# Swapping side chains on a nanobody against a YCII-related protein

The target is a YCII-related domain-containing protein from Alphaproteobacteria, and the sequence used here may be just one domain of it. The site spans a helical stretch, neighbouring strands and adjoining loops. The binder is a nanobody (VHH) of 125 residues.

Target sequence: MALTAKYLFIVSMDVEPEYEDLFNDVYDREHVPNICKVPGVITAYRLKLEEAELSVGSRAANKSAETPQKYMAIYELERADIPGSDAWAAQAEIGLWSTKVRPHTLNRRHELRKIL

Starting nanobody: QVQLVESGGGSVQAGGSLRLSCAASGTTVNLYIRGWFRQAPGKEREGVAALNTMFSSTYYADSVKGRFTVSLDNAKNTVYLQMNSLKPEDTALYYCAATDWLGVRKLKEKSYEYWGQGTQVTVSA

Modelled complex:
């Protein structure tokens, strides 16, 4: 049967400007594909903050500089504990992510949400 | 700047207990993984115990399982290592470590960005 996501694991961060091209390249070519090999990871999305002024409510003056990180990855998961697993850690260590990219990231946030 | 300061080391006879503390300061980032490592003379530094603060899960080296317990006091931003039934082979310099990355191997040195100075534990026969 097809897998059905029950959780979202959300990772947000900024990156040092001089490492931004490397960050995006390694994230898309190596890191996300490797994490998607972990049992129970269904799929992933990489997102970049889209600046927009939203007039709904009191957000007309909102700017990205005081709120969300520029980059986000969202992983659809079968189980909540997958990001803490040994399998996830092993895949995250492969390639250039852990050595060449991760040290240049800033303002990192991790969130886990259950899909209702 | 994240600073980790260990305390609680000392000398004890075999079978005794000690509690190590590791206070973290200097940052608002979440230190998702808090770990303890040790280095005996002439040996490589090895992972001892770790705590995943997001899932409240703990990890132990086989050599200390059942004898050591890692815990966290969130209010003090302090991690403890309760060491019971101590043996002479537990003699080492003990380090605490931390990272704000969640998806890392918990007992591997390279997973950790921040390190304390170490506190000596000596267990006499």
């Amino acid at each position: 049967m097809a897998l059905t996501a029950k959780y979202l694991f959300i990772v947000s961060m900024d990156v040092e400007p001089e490492y931004e091209d490397l960050f995006n390249d390694v994230y898309d070519r190596e890191h996300v594909p490797n994490i998607c090999k972990v049992p129970g990871v269904i799929t992933a999305y990489r997102l970049k903050l889209e600046e927009a002024e939203l007039s709904v409510g009191s957000r007309a003056a909102n700017k990205s500089a005081e709120t969300p990180q520029k980059y986000m990855a969202i992983y659809e998961l079968e189980r909540a504990d997958i990001p803490g697993s040994d399998a996830w850690a092993a895949q995250a260590e492969i390639g250039l992510w852990s050595t060449k990219v991760r040290p240049h990231t800033l303002n990192r946030r991790h969130e886990l949400r259950k899909i209702l | 700047q994240v600073q980790l300061v260990e305390s609680g080391g000392g000398s004890v006879q075999a079978g005794g207990s000690l509690r190590l503390s590791c206070a973290a300061s200097g940052t608002t980032v979440n230190l998702y993984i808090r770990g303890w490592f040790r280095q005996a003379p002439g040996k490589e530094r090895e992972g001892v115990a770790a705590l995943n603060t997001m899932f409240s899960s703990t990890y132990y080296a086989d050599s200390v399982k059942g004898r050591f317990t890692v815990s966290l006091d969130n209010a003090k931003n302090t991690v403890y290592l309760q060491m019971n039934s101590l043996k002479p082979e537990d003699t080492a310099l003990y380090y605490c470590a931390a990272t704000d990355w969640l998806g890392v191997r918990k007992l591997k040195e390279k997973s950790y960005e921040y390190w304390g100075q170490g506190t000596q534990v000596t267990v006499s026969a």

All structures and outcomes here come from prediction, so effects on binding are educated guesses that have not been measured. Numbering runs sequentially along each chain, with no antibody scheme applied.

At the start, the nanobody's CDR1 places Y32 against target H110. In CDR2, M54 meets the same histidine, while F55 covers a patch around target A80. CDR3 supplies hydrophobic contacts, a hydrogen bond, and salt bridges to target R108 and E93. Each mutant is built on the running best and compared with it, and swaps always refer to nanobody residues.

## 1. F55->K and Y59->F

This pair of CDR2 swaps ranks worse than the starting design. F55 originally lies across target A80, D81, P83, G84 and L112, whereas Y59 only grazes G84. The mutant cannot be placed reliably on the target, so its contacts are unknown. Trading a broad ring for a flexible, charged lysine on a largely nonpolar patch is a plausible cause, though Y59->F may share the blame.

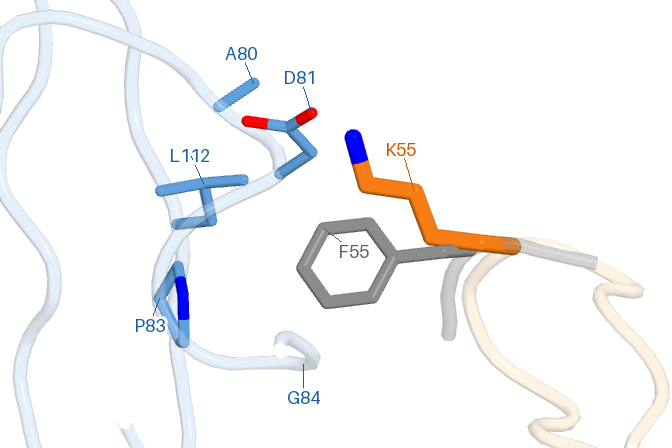
F55->K beside target A80, D81, P83, G84 and L112, with the old side chain in gray, the new one in orange and target residues in blue. These views use one predicted model apiece and draw its polar contacts as dashes; the description keeps to bonds found in a majority of the models.

## 2. E113->D

Shortening this CDR3 acid leaves the ranking about the same. Glutamate forms a salt bridge with target R108, and aspartate, one methylene shorter, does too. The long, flexible arginine can presumably accommodate either reach. The starting design remains the running best.

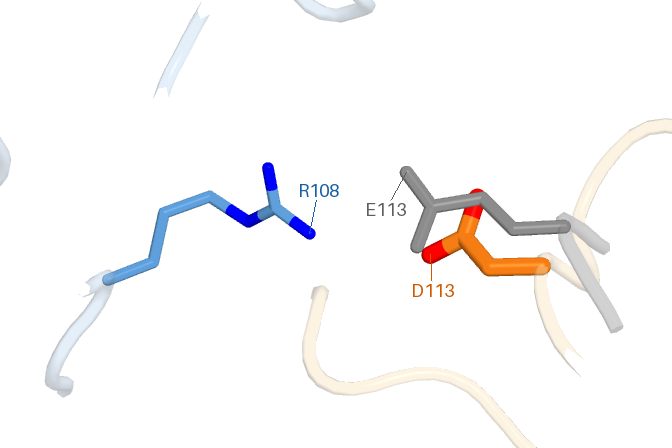
E113->D next to target R108.

## 3. K106->R and E113->D

The mutant with both CDR3 swaps ranks level with the running best, and neither is kept. K106 donates a hydrogen bond to the backbone of target G84. Arginine preserves it and adds a salt bridge to target D86, while D113 again pairs with target R108. An extra ion pair need not help, perhaps because charged groups must give up favourable contacts with water to form it.

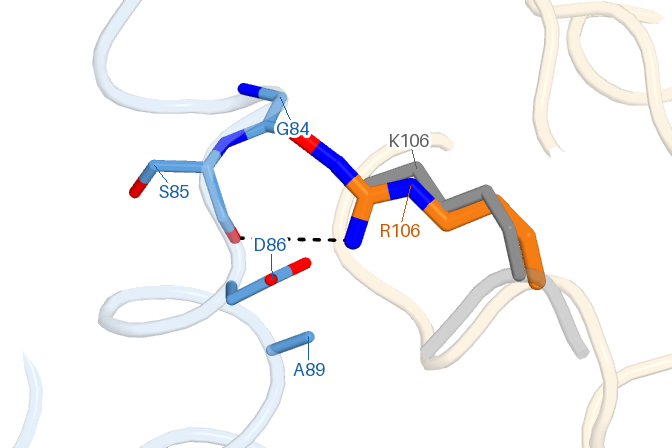
K106->R with target G84, S85, D86 and A89.

## 4. Y32->F and R105->N

With these swaps in CDR1 and CDR3, the design ranks worse. Y32 normally rests against target H110 and hydrogen-bonds to its backbone, and nanobody R105 lies along target E93 in a salt bridge. Phenylalanine lacks the tyrosine hydroxyl, and asparagine has neither the charge nor the length of arginine. No trustworthy arrangement of the complex emerges, and either loss could be responsible.

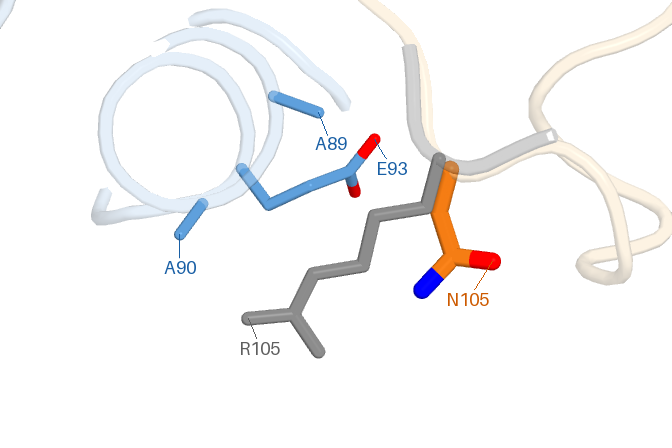
R105->N near target A89, A90 and E93.

## 5. F55->W and Y59->S

These CDR2 swaps make no real difference to the ranking and are set aside. Tryptophan covers the same target residues as F55 and adds a hydrogen bond to the backbone of A80. Serine gives up the faint contact of Y59 with target G84. The patch appears to have room for a larger ring, although a gain from one swap could be masking a loss from the other.

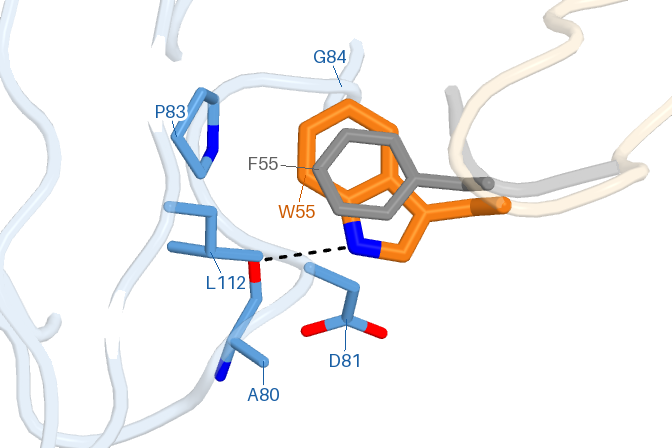
F55->W against target A80, D81, P83, G84 and L112.

## 6. I33->V and R105->F

This mutant ranks better and becomes the running best, carrying both swaps forward. CDR1 position 33 has no consistent contact with the target before or after. In CDR3, phenylalanine gives up the salt bridge to target E93 but spreads along the helical stretch, touching D86, A89, A90 and E93. Nanobody L102 also picks up a contact with target P83.

Alanines leave a flat, nonpolar face on a helix, which may suit a ring better than a charged chain. That makes R105->F the more obvious explanation, but an indirect effect of I33->V cannot be excluded.

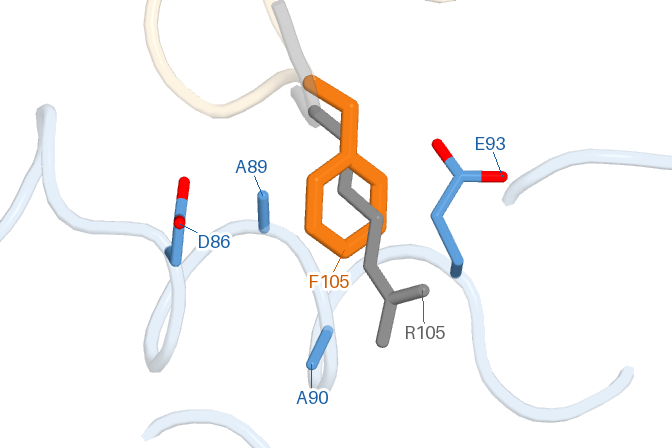
R105->F alongside target D86, A89, A90 and E93.

## 7. V29->E

Placing an acid here in CDR1 yields a mutant that ranks much like the running best. Valine only brushes target R108, and glutamate finds no lasting partner. An opposite charge in the neighbourhood does not guarantee a salt bridge, since the side chain must also point toward it. Valine stays.

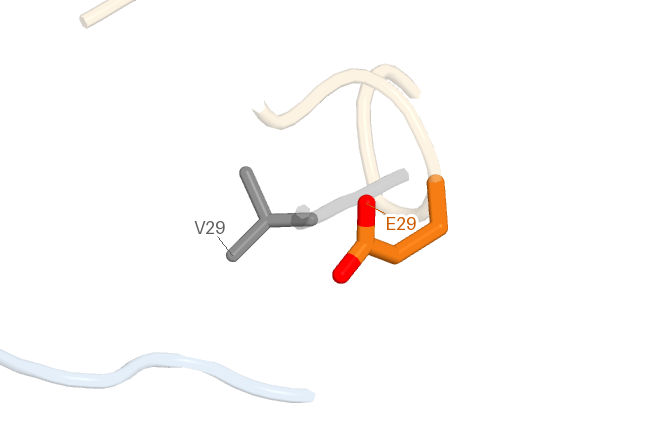
V29->E, with the old binder overlaid on the new pose and no target residue near enough to draw.

## 8. D100->K

Reversing this CDR3 charge makes the design rank worse. D100 forms a salt bridge with target R108, whereas the lysine mutant has no dependable predicted binding arrangement. The likely reason is that an attraction has become a repulsion between positive side chains.

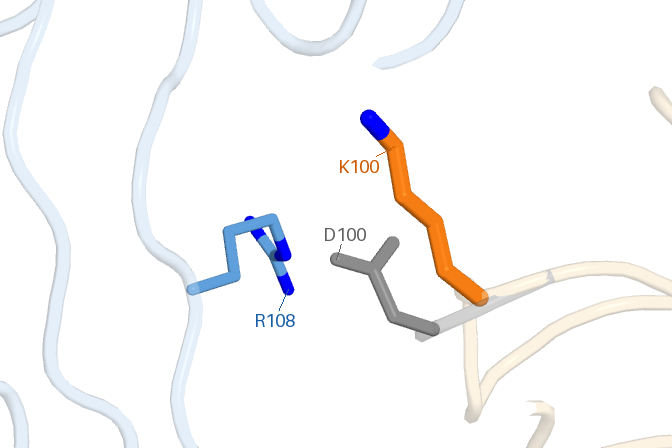
D100->K beside target R108.

## 9. Y32->H and F105->N

The double mutant ranks worse than the running best. Histidine does not keep the hold that Y32 has on target H110, and asparagine retains only a glancing contact with E93 from the helical face that F105 covers. Nanobody F55 shifts from target A80 and L112 toward P83, and W101 loses target M13. Both replacements are smaller and more polar, and they seem to loosen the wider interface, though their effects cannot be separated.

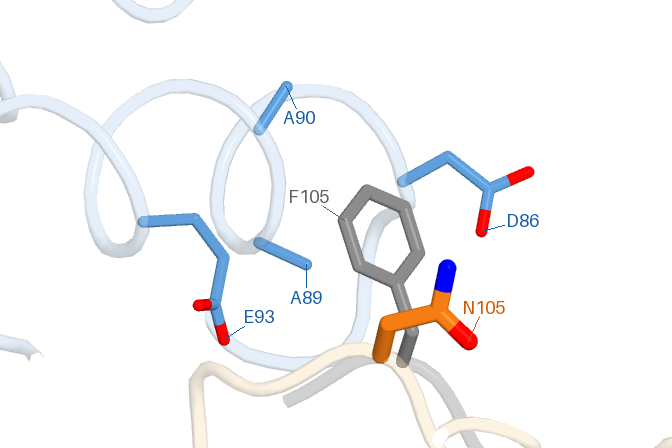
F105->N with target D86, A89, A90 and E93.

## 10. L102->V

This small CDR3 swap ranks far better, and the mutant takes over as the running best. Valine touches the same target residues as leucine: F9, P83 and H110. The differences lie elsewhere. Nanobody F55 gains contact with target P83, nanobody K108 forms a salt bridge with target E93, and nanobody W101 moves off target H110.

Valine is shorter and branches closer to the backbone, so it may fit this spot more snugly or let the loop settle differently. Its own contacts do not explain the size of the gain.

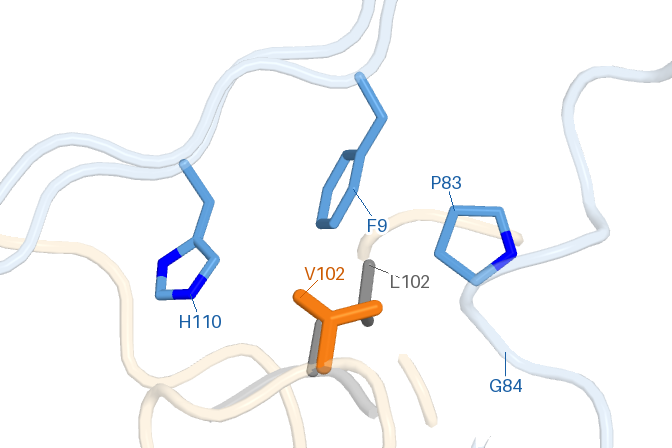
L102->V among target F9, P83, G84 and H110.

## 11. V104->Y and F105->T

Changing these CDR3 neighbours gives a design that ranks far worse. V104 only skims target A89 and R102, and tyrosine makes fuller contact with A92 and R102. Threonine, however, loses the helical face held by F105.

The disturbance spreads, as nanobody Y32 no longer stacks against target H110 and V102 leaves target P83. Nanobody K106 exchanges its hydrogen bond to target G84 for a salt bridge with D86. Removing the ring at 105 probably matters, but the bulky tyrosine could also be displacing the loop.

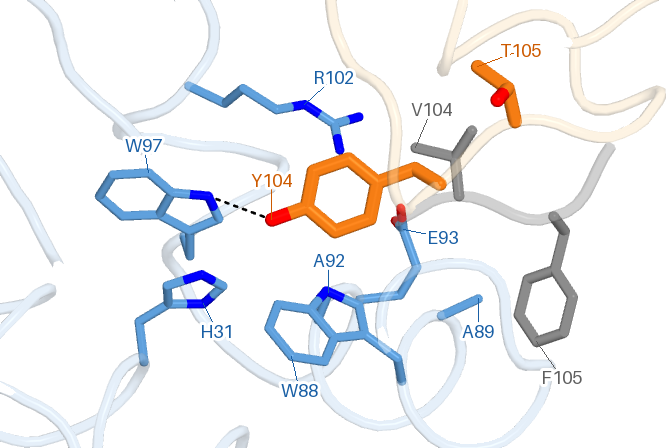
V104->Y and F105->T amid target residues including W88, A89, A92, E93 and R102.

## 12. D100->N and W101->G

This CDR3 pair ranks worse. Asparagine still touches target R108 and hydrogen-bonds to it, but lacks the salt bridge of D100 and its backbone hydrogen bond to target H110. W101 lies against target M13, W97, R102 and R108, while glycine makes only fleeting contacts. Nanobody F105 also loses target D86, and nanobody K108 parts from target E93.

The mutant gives up charge and bulk together, and glycine may make the loop floppier. Any of these could contribute.

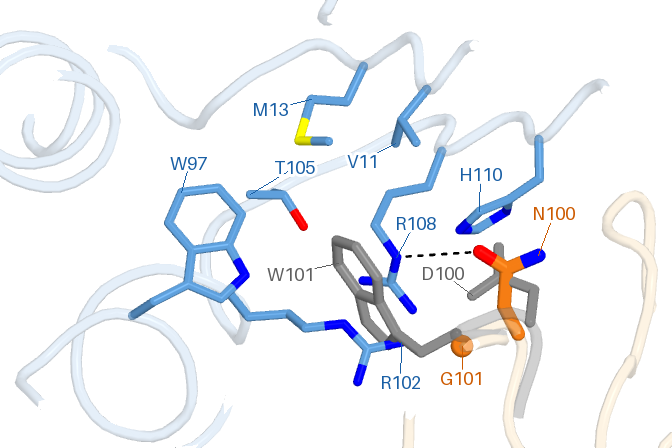
W101->G and D100->N near target residues including M13, W97, R102, R108 and H110.

## 13. M54->V

On its own, this CDR2 swap ranks far worse. Methionine reaches target F9 and H110 on the strands, but valine makes no stable contact. Nanobody W101 regains target H110, while the backbone hydrogen bond from D100 to that histidine disappears, as does the bridge from nanobody K108 to target E93.

Valine suits position 102, yet here it seems too short. Being hydrophobic is apparently not enough without the reach of methionine.

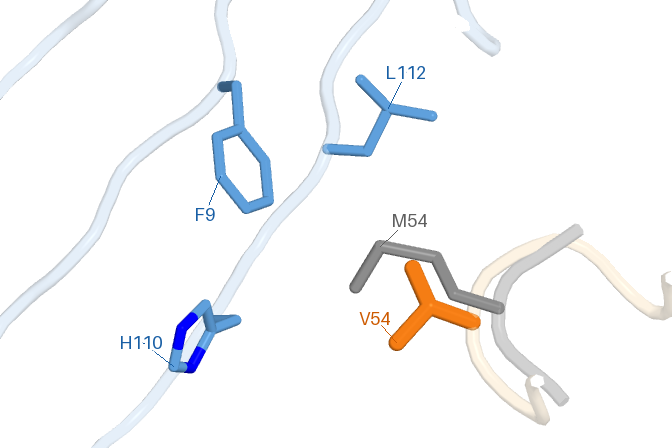
M54->V facing target F9, H110 and L112.

## 14. F55->L

Leucine at this CDR2 position ranks on a par with the running best and is not adopted. Of the target residues under F55, now A80, D81, P83 and G84, it keeps only D81. Nanobody K108 also loses its bridge to target E93. Meanwhile nanobody M54 extends to target E111 and L112, and W101 touches target H110. These gains may offset the losses, and a ring at 55 appears not to be essential.

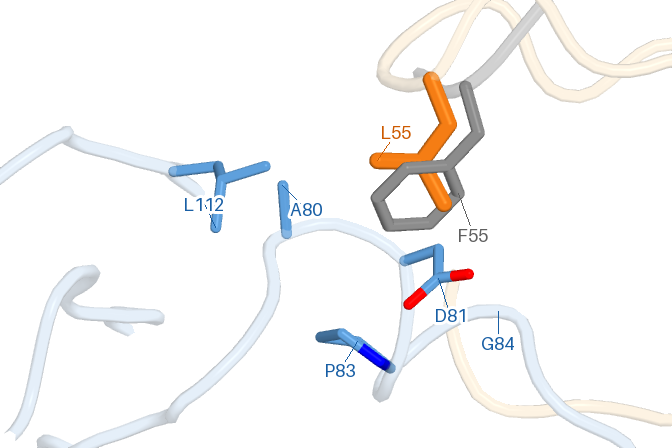
F55->L beside target A80, D81, P83, G84 and L112.

## 15. F55->Y and W101->D

Together, these swaps in CDR2 and CDR3 rank better, and both enter the running best. Tyrosine sits against target A80, D81 and L112 and hydrogen-bonds to the A80 backbone. Aspartate abandons the tryptophan's contacts with target M13, W97 and R108, instead touching H110 and forming a salt bridge with target R102.

Nanobody E113 now pairs with that arginine too, and N30 hydrogen-bonds to the backbone of target R108. The backbone hydrogen bond to target H110 passes from nanobody D100 to V102.

Unlike glycine, aspartate offers a new interaction in return for the lost ring, which plausibly suits this arginine-rich region. Tryptophan at 55 made a similar bond to A80 in mutant 5 without a net gain, but neither of the present swaps is tested alone.

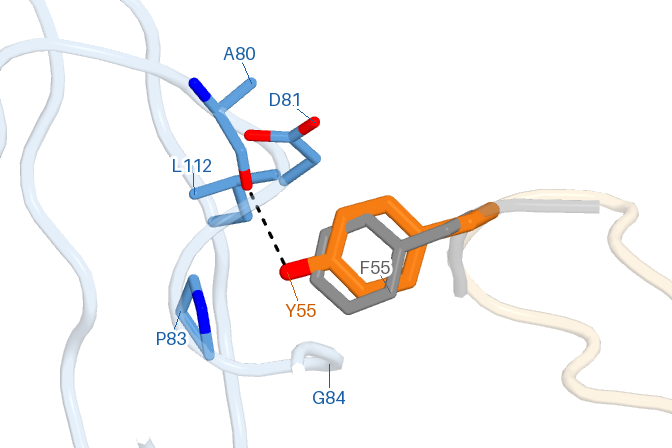
F55->Y with target A80, D81, P83, G84 and L112.

## 16. Y32->R

The arginine mutant ranks far worse. Y32 in CDR1 both leans on target H110 and bonds to its backbone, and with the swap the prediction no longer settles on a credible complex. Arginine probably cannot reproduce that geometry, and it adds positive charge near a basic strand. This isolated swap suggests that losing Y32 also contributed in mutants 4 and 9.

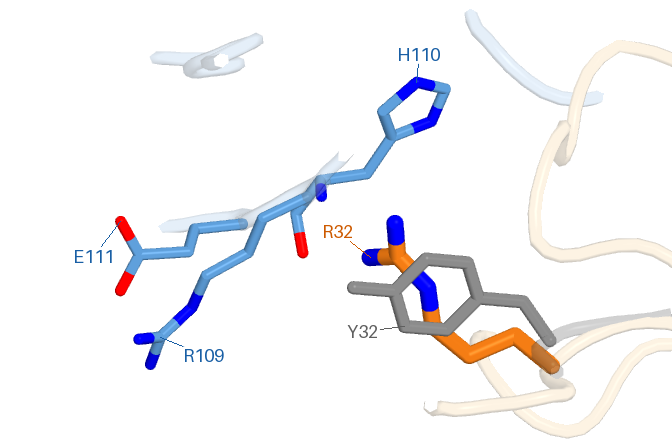
Y32->R near target R109, H110 and E111, with the mutant overlaid on the earlier design's pose.

## 17. N52->S and E113->D

This combination ranks better, and both swaps are kept. CDR2 position 52 makes no regular contact with the target as either residue. E113 bridges target R102 and R108, while D113 pairs with R102 alone. Nanobody D100 gains a salt bridge to target R102, and M54 gains contacts with target F9 and L112.

E113->D made no difference earlier, so the benefit may come from serine adjusting CDR2, or from the shorter acid fitting better now that D101 is present. The contacts do not settle which.

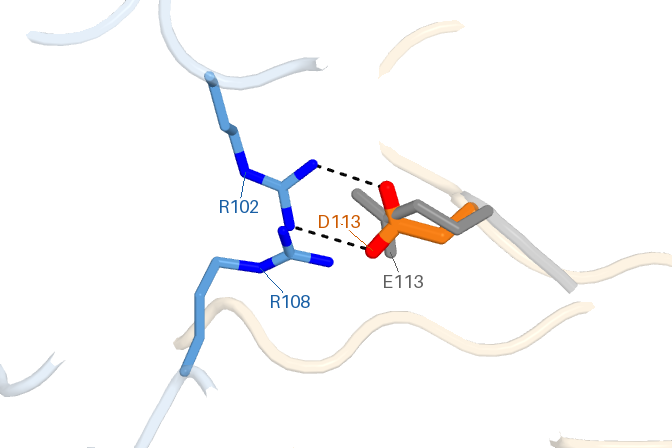
E113->D with target R102 and R108.

## What this target wants from a binder

The best design overall is mutant 17, which ranks far better than the start and has a confidently predicted interface. It carries I33->V, N52->S, F55->Y, W101->D, L102->V, R105->F and E113->D.

Final nanobody: QVQLVESGGGSVQAGGSLRLSCAASGTTVNLYVRGWFRQAPGKEREGVAALSTMYSSTYYADSVKGRFTVSLDNAKNTVYLQMNSLKPEDTALYYCAATDDVGVFKLKEKSYDYWGQGTQVTVSA

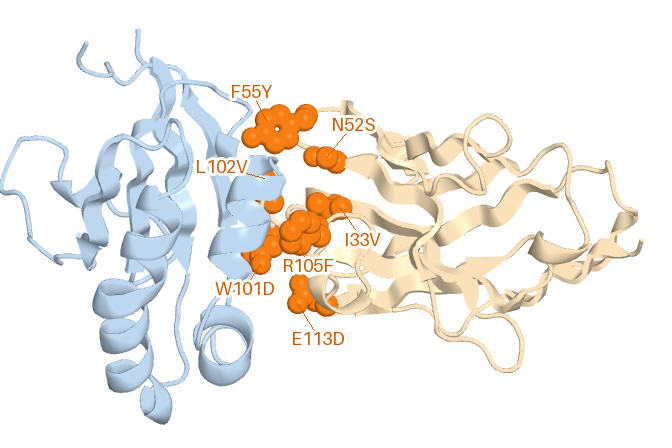
The final complex, with the target in pale blue, the nanobody in pale orange and side chains that differ from the start as orange spheres.

Around target F9 and H110, the predictions favor a close fit from three nanobody residues: tyrosine at 32 for its ring and hydrogen bond, a long methionine at 54, and a compact valine at 102. Position 55 is more forgiving and accepts several large, uncharged side chains, with tyrosine reaching the target's A80 backbone in the best design.

Along the target's helical stretch, they favor phenylalanine at nanobody position 105 over A89 and A90. Beside it, nanobody K106 bonds to the target's G84 backbone, and nanobody K108 and K110 pair with target E93. Facing target R102 and R108, they favor acids at nanobody positions 100, 101 and 113.

The swaps to avoid on this evidence are arginine at 32, valine at 54 and lysine at 100, each of which ranks worse or far worse alone. Other replacements of Y32, lysine at 55, glycine at 101 and small polar residues at 105 are also suspect, although they appear only alongside other swaps. An added salt bridge or hydrogen bond does not by itself promise stronger predicted binding, so each swap needs to be judged by its effect on the whole interface.